# Designing a minibinder against a Fulvivirga acyl carrier protein

The starting design was a minibinder of 66 residues that sat with its second and third helices against its target, an acyl carrier protein from Fulvivirga. Nobody measured binding here: every structure and outcome came from a structure prediction model.

Target sequence: MSATKANYLDEVKNILTDVGIESTSITEDSNLARDLGLDSLDLTDLMMRLEVKFGIQVNDLDAQQLATVEDVVNYLDKNLG

Starting design: SLGERLLREFLRRVGARGPFSPRQREMVEHMTRAAARSFATVPPEEGQALLDHAVEKALRRIDALQ

Structure prediction before any mutation:
């Protein structure tokens, strides 16, 4: 809905593309592990890239709750505005 | 390559924190493998920031373990 949230979605898609996910496979409800095939190292990689990009730290408990692309976008929107 | 240089520096900085317990060594291995994947595809202009962050994150997670 908001321009800020749409920007977060674009950035998340860019990072996923950088790690090798086909951009056409990525939707808001895509599950990072189940649908996009990310293993635990990929998820750690993804989290590190997001943290650098947005200047944040995502603790392990919060990271474990981010199952879908939408979860990540909503987390960024909530914690960054 | 840039990725190899970043990984060498990661290993140097994390390793200087040692010695590590068995649980900490497992975390070092996990973070090293994740960092290697990150460094292999990082845009050159983002490499130093990613390295600094990966080291910081690895050490925080290692220090949280006994």
């Amino acid at each position: 809905m908001s321009a800020t949230k749409a920007n977060y979605l674009d950035e998340v898609k860019n990072i996923l593309t950088d790690v090798g996910i086909e951009s056409t496979s990525i939707t808001e409800d895509s599950n990072l592990a189940r649908d996009l095939g990310l293993d635990s190292l990929d998820l750690t990689d993804l989290m590190m890239r997001l943290e650098v990009k947005f200047g944040i730290q995502v603790n392990d408990l919060d990271a474990q709750q981010l199952a879908t692309v939408e979860d990540v976008v909503n987390y960024l929107d909530k914690n960054l505005g | 390559s840039l990725g190899e240089r970043l990984l060498r520096e990661f290993l140097r900085r994390v390793g200087a924190r040692g010695p590590f317990s068995p649980r900490q060594r497992e975390m070092v291995e996990h973070m090293t493998r994740a960092a290697a994947r990150s460094f292999a595809t990082v845009p050159p202009e983002e490499g130093q920031a990613l390295l600094d962050h990966a080291v910081e994150k690895a050490l925080r997670r290692i220090d949280a373990l006994q």

On the binder's second helix, His30, Met31, Arg33 and Ala34 gathered around target Leu41 and Thr44. Binder Arg37 formed salt bridges with target Asp39 and Asp42, while binder Ser38 and Thr41 made hydrogen bonds in the region of target Asp45 and Arg49. On the third helix, binder His53 and Lys57 lay against target Met48 and Glu51, and binder Arg61 paired with target Asp60. Each step mutated the best binder so far, called the parent.

Step 1. With Lys57→Arg, the binder was predicted to bind the target far less avidly. The lysine had rested on target Met48 and formed a salt bridge with Glu51, but the mutant could not be placed with confidence. Since the positive charge remained, arginine's broader, more polar-rimmed head may have fitted this spot poorly.

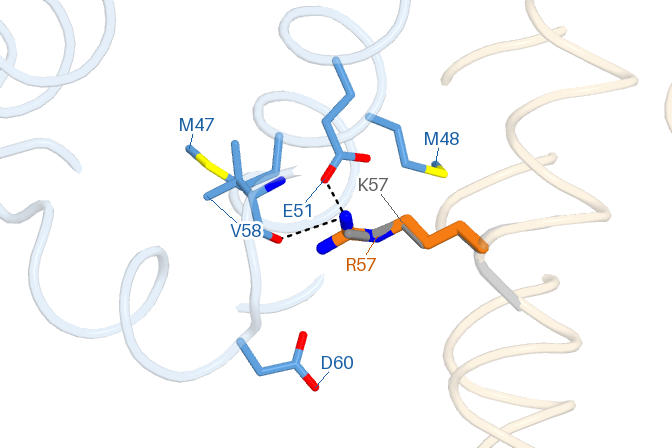
Lys57→Arg near target Met47, Met48 and Glu51, with the old side chain in gray, the new one in orange and target residues in blue. Here and below, any dashes link polar atoms that lie close in one sampled model; some don't hold up in repeat predictions, and the text doesn't count them.

Step 2. For Ala34→Pro, the model output was severely impaired binding. The alanine had touched target Thr44, and with proline no reliable arrangement of the complex emerged. Proline lacks the backbone amide hydrogen that a helix relies on, so it probably disturbed the binder's second helix.

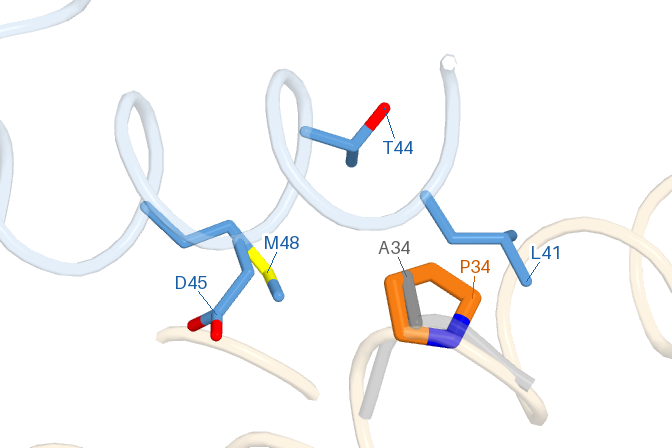
Ala34→Pro with target Leu41, Thr44, Asp45 and Met48.

Step 3. As for Lys57→Phe, the binder ended up binding better in the prediction. The lysine's salt bridge disappeared, but the ring kept contact with target Met48 and Glu51 and also reached Thr44 and Met47. Binder Arg60 took over the pairing with target Glu51, and binder Arg61 gained a hydrogen bond to the backbone of target Val58. An aromatic face apparently suited this methionine-rich patch, and the mutant became the parent.

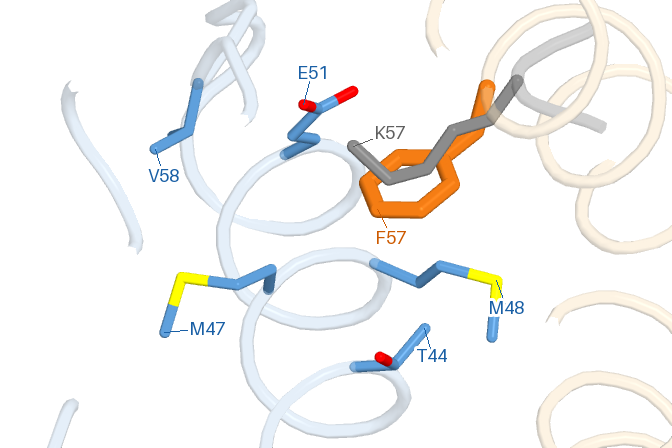
Lys57→Phe with target Thr44, Met47, Met48 and Glu51.

Step 4. After Arg61→Leu, the binder was expected to bind much more loosely. The arginine had held target Asp60 by a salt bridge and the Val58 backbone by a hydrogen bond. Leucine, capable of neither, found no lasting partner, and binder Phe57 lost touch with target Thr44. Those polar links seemed to anchor this end of the helix.

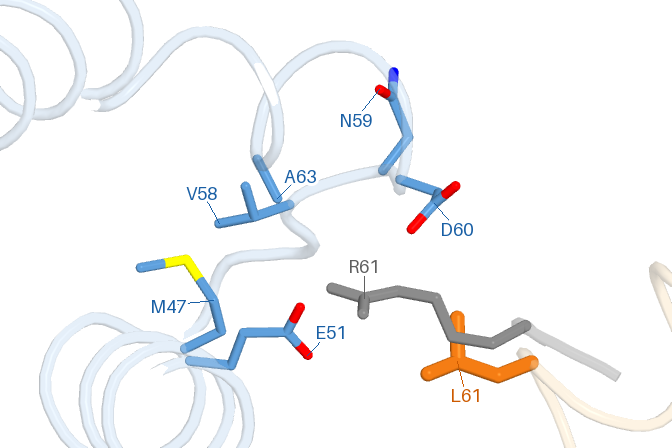
Arg61→Leu with target Val58, Asn59 and Asp60.

Step 5. With Arg37→Glu, modelled binding became far less avid. The arginine had bridged target Asp39 and Asp42 while leaning on Leu41, whereas the mutant had no dependable docking position. A negative charge facing these aspartates was probably repelled.

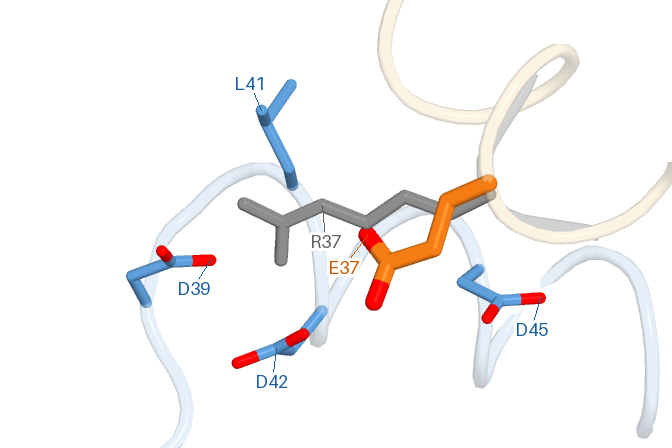
Arg37→Glu, laid onto the parent's pose, with target Asp39, Leu41, Asp42 and Asp45.

Step 6. For Phe57→Leu, the model reported greatly impaired binding. The ring had covered target Thr44, Met47, Met48 and Glu51, and without it the binder's placement became uncertain. Being hydrophobic was evidently not enough, perhaps because leucine lacked the ring's reach and flat surface.

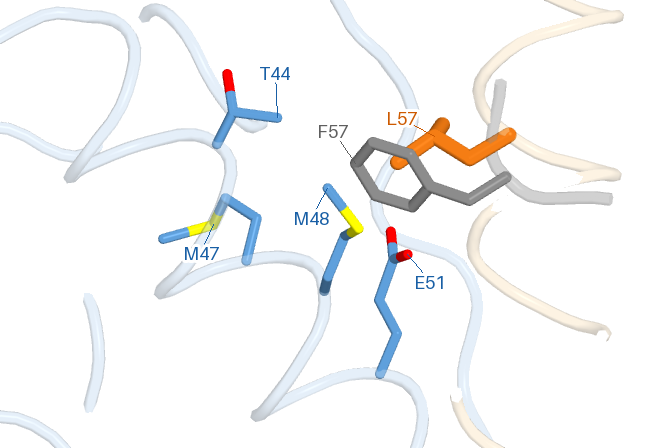
Phe57→Leu with target Thr44, Met47, Met48 and Glu51.

Step 7. As for Arg33→Leu + Arg37→Leu, the binder was computed to bind about as well as before. Both leucines kept contact with target Leu41, and binder Leu37 also touched target Asp45, though the salt bridges to target Asp39 and Asp42 were gone. Those bridges thus looked replaceable, which suggested that glutamate's harm in step 5 came from repulsion. The parent was retained.

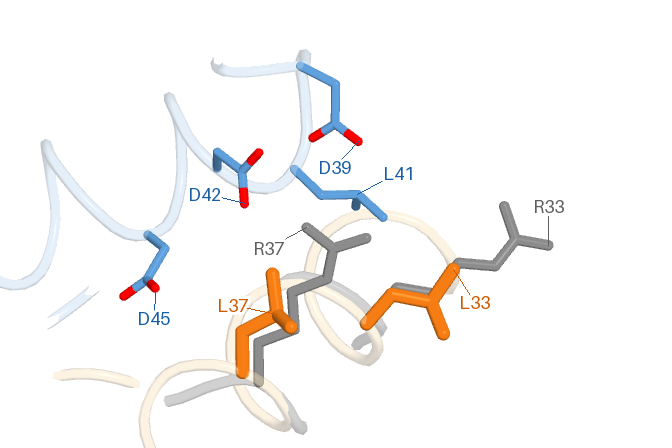
Arg33→Leu + Arg37→Leu with target Asp39, Leu41, Asp42 and Asp45.

Step 8. After Arg33→Met, predicted binding stayed about the same. Methionine lay against target Leu41 just as arginine had, so this contact seemed to depend on the nonpolar length of the side chain more than on its charge. The mutation was not carried forward.

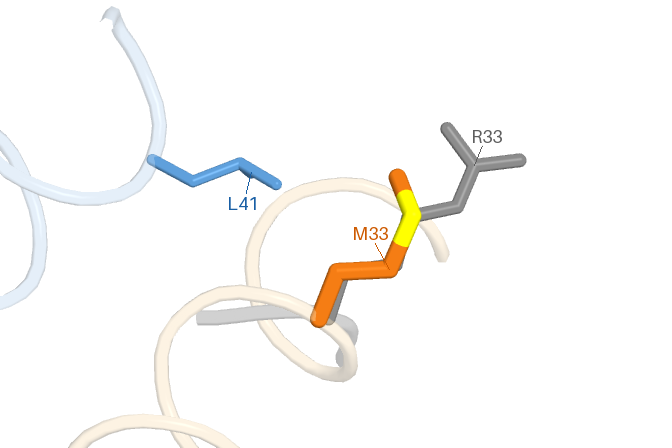
Arg33→Met with target Leu41.

Step 9. With Arg61→Thr, the binder was expected to hold the target far less avidly, and the model could not settle on a complex. Threonine can form hydrogen bonds, but it is short and uncharged. Like leucine, it presumably could not replace arginine's links to target Asp60 and Val58.

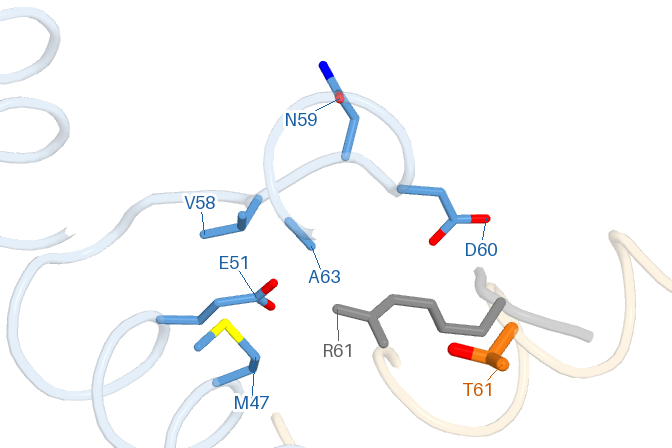
Arg61→Thr with target Val58, Asn59 and Asp60.

Step 10. For Ala34→Leu + Ala49→Glu, the model output was improved binding. Binder Ala34 had touched only target Thr44, whereas leucine also reached Leu41, Asp45 and Met48. Binder Glu49 rested on target Val52, where alanine had made no steady contact. Elsewhere, binder Ser38 gained hydrogen bonds to target Arg49, and binder His30 let go of target Ser40, Leu41 and Thr44. Fuller packing may explain the gain, though neither mutation could be credited alone. Both entered the new parent.

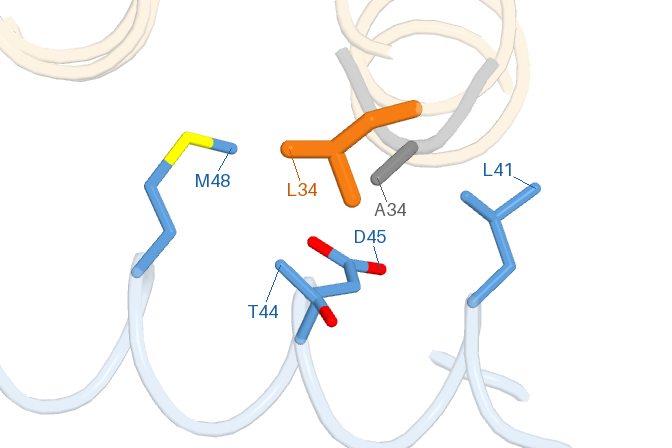
Ala34→Leu with target Leu41, Thr44, Asp45 and Met48.

Step 11. As for Pro44→Arg, the binder ended up with worse predicted binding. Neither residue, at the start of the binder's third helix, made a persistent contact with the target, so the contacts did not explain this result.

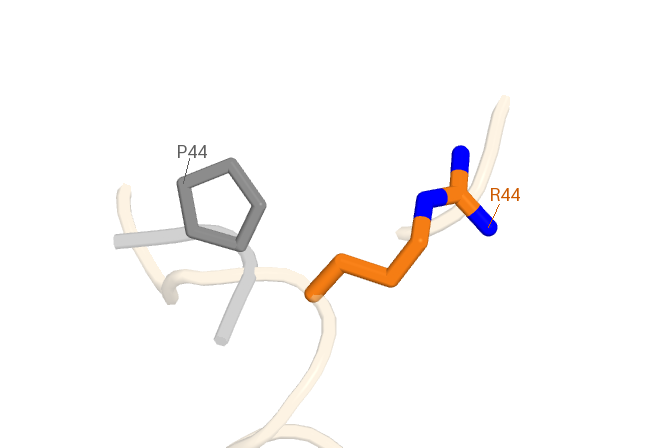
Pro44→Arg, with no target residue near enough to be drawn.

Step 12. After Ser38→Tyr + Phe57→Trp, the binder was predicted to bind much more loosely and had no convincing position on the target. The serine had hydrogen-bonded to target Asp45 and Arg49, and the phenylalanine had covered target Thr44, Met48 and Glu51. Either larger side chain might have crowded the interface, but their effects could not be separated.

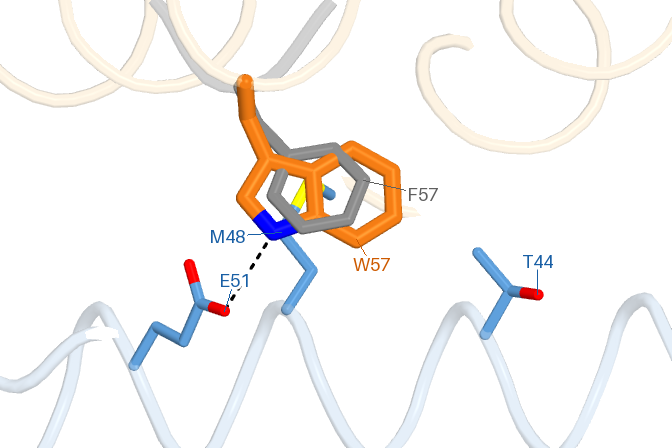
Phe57→Trp with target Thr44, Met48 and Glu51.

Step 13. With Thr41→Tyr + Phe57→Arg, computed binding was far less avid, and no trustworthy complex formed. The mutations removed both the threonine that bonded to target Arg49 and the ring lying over target Met48. Arginine at binder position 57 had already fared badly in step 1, making it a plausible cause, although the tyrosine may have contributed.

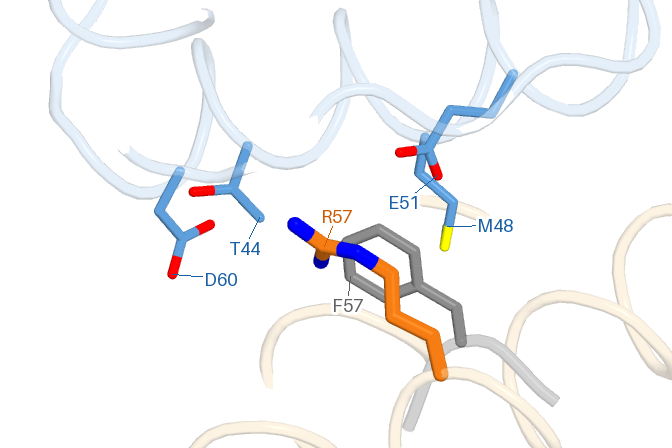
Phe57→Arg with target Thr44, Met48, Glu51 and Asp60.

Step 14. For Ser38→Ala, the model indicated impaired binding. Serine's hydrogen bonds to target Asp45 and Arg49 vanished, and alanine only grazed target Met48. Binder Thr41 also lost its bond to target Arg49, and binder Glu49 left target Val52. The small hydroxyl group appeared to help organize the surrounding contacts.

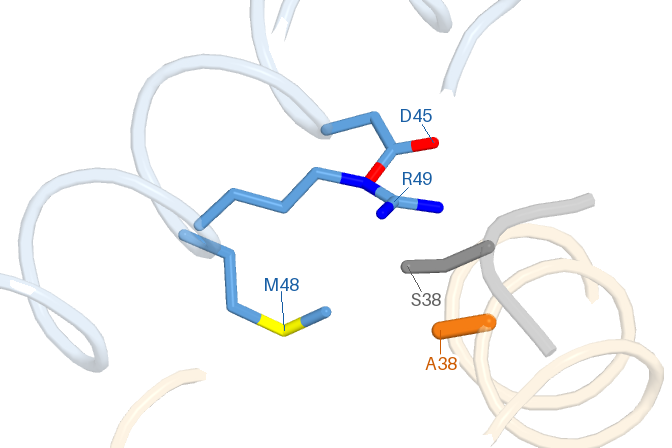
Ser38→Ala with target Asp45, Met48 and Arg49.

Step 15. As for Glu49→Asp, the binder ended up binding far worse in the model. Aspartate kept the charge but, being one methylene shorter, no longer rested on target Val52. Binder Ser38 lost its bonds to target Arg49, and binder Arg37 shifted from target Asp39 to Asp45. Shorter reach and aspartate's poorer fit in helices may both have mattered.

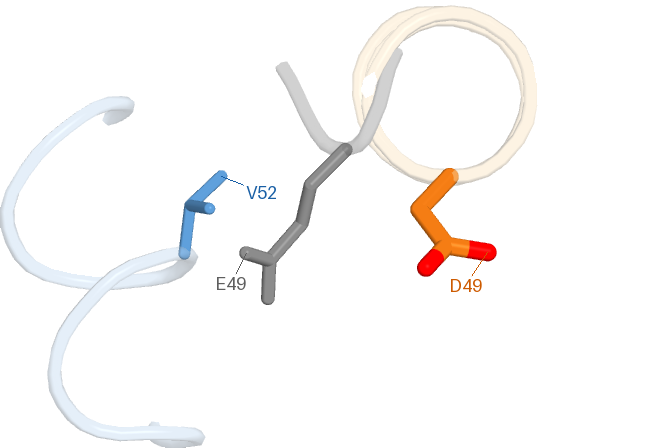
Glu49→Asp with target Val52.

Step 16. After Thr41→Arg, the binder was predicted to bind much more tightly. Threonine had made a hydrogen bond to target Arg49. Arginine instead formed salt bridges with target Asp42 and Asp45, lay against target Val19 and hydrogen-bonded to its backbone. Binder Leu50 also settled against target Arg49. Reaching this acidic patch apparently outweighed bringing a positive charge close to target Arg49, and the mutant became the parent.

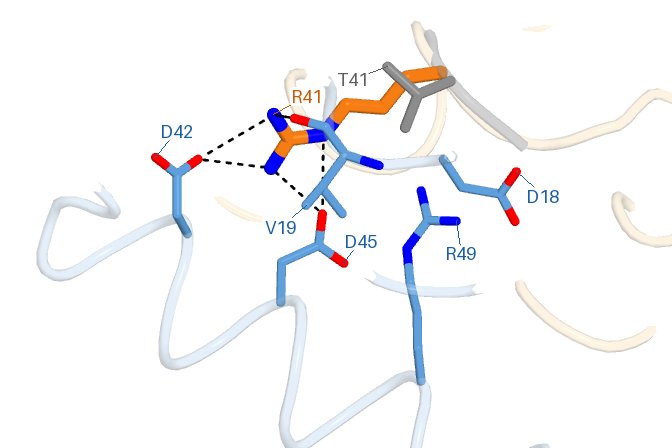
Thr41→Arg with target Val19, Asp42, Asp45 and Arg49.

Step 17. With Phe57→Glu, the expected binding was far less avid, and the binder could not be docked with any certainty. A carboxylate replaced the ring that had covered target Thr44, Met48 and Glu51. This probably both sacrificed nonpolar packing and introduced repulsion from target Glu51.

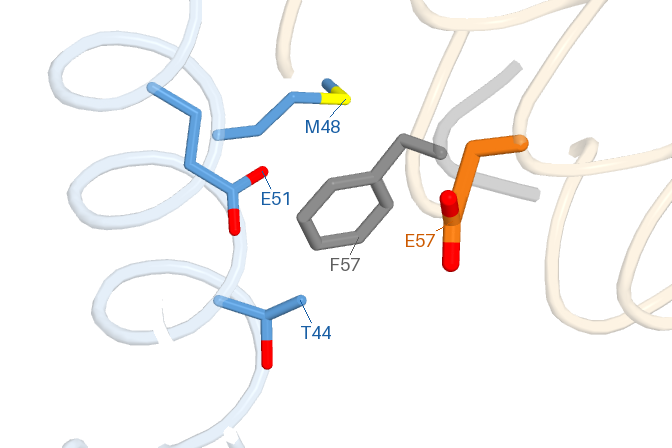
Phe57→Glu with target Thr44, Met48 and Glu51.

Step 18. For Phe57→Tyr, the model output was impaired binding. Tyrosine touched target Thr44, Met48 and Glu51 just as phenylalanine had, so the contacts offered no clear explanation. The added hydroxyl may have been costly to shield from water.

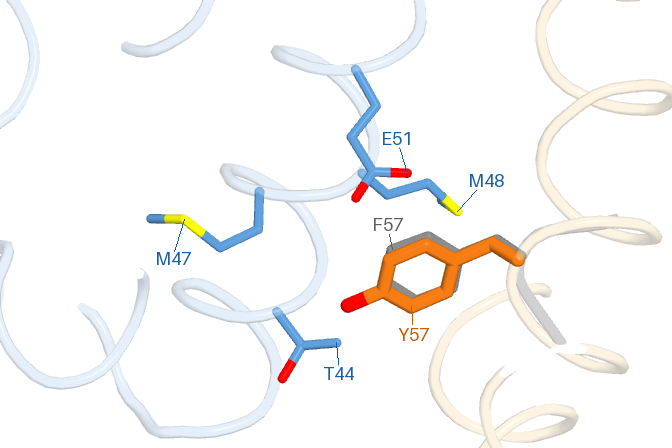
Phe57→Tyr with target Thr44, Met47, Met48 and Glu51.

The best design overall came from step 16 and carried Ala34→Leu + Thr41→Arg + Ala49→Glu + Lys57→Phe. It was predicted to bind far better than the starting design, with a confidently modelled interface.

Final design: SLGERLLREFLRRVGARGPFSPRQREMVEHMTRLAARSFARVPPEEGQELLDHAVEFALRRIDALQ

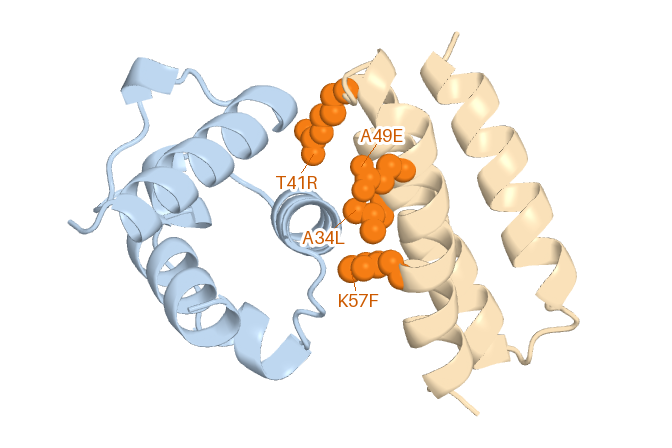
The whole final complex, with the target in pale blue, the binder in pale orange and the side chains that differ from the start as orange spheres.

So what did this target want from a binder? The predictions favored a nonpolar center over target Thr44 and Met48, with phenylalanine at binder position 57. They also favored leucine at binder position 34 together with glutamate at 49, which reached target Val52. Around that center, they favored polar anchors on the binder: Arg41 for target Asp42, Asp45 and Val19, a small hydroxyl-bearing Ser38 for target Asp45 and Arg49, and Arg61 for target Asp60. Binder positions 33 and 37 were more forgiving, accepting nonpolar side chains that stayed against target Leu41.

On the binder, the predictions argued against proline at 34, a negative charge at 37, losing the hydroxyl at 38, arginine in place of Pro44, aspartate at 49, and shorter, uncharged side chains at 61. At position 57, they preferred phenylalanine to every alternative tried, even the closely related tyrosine.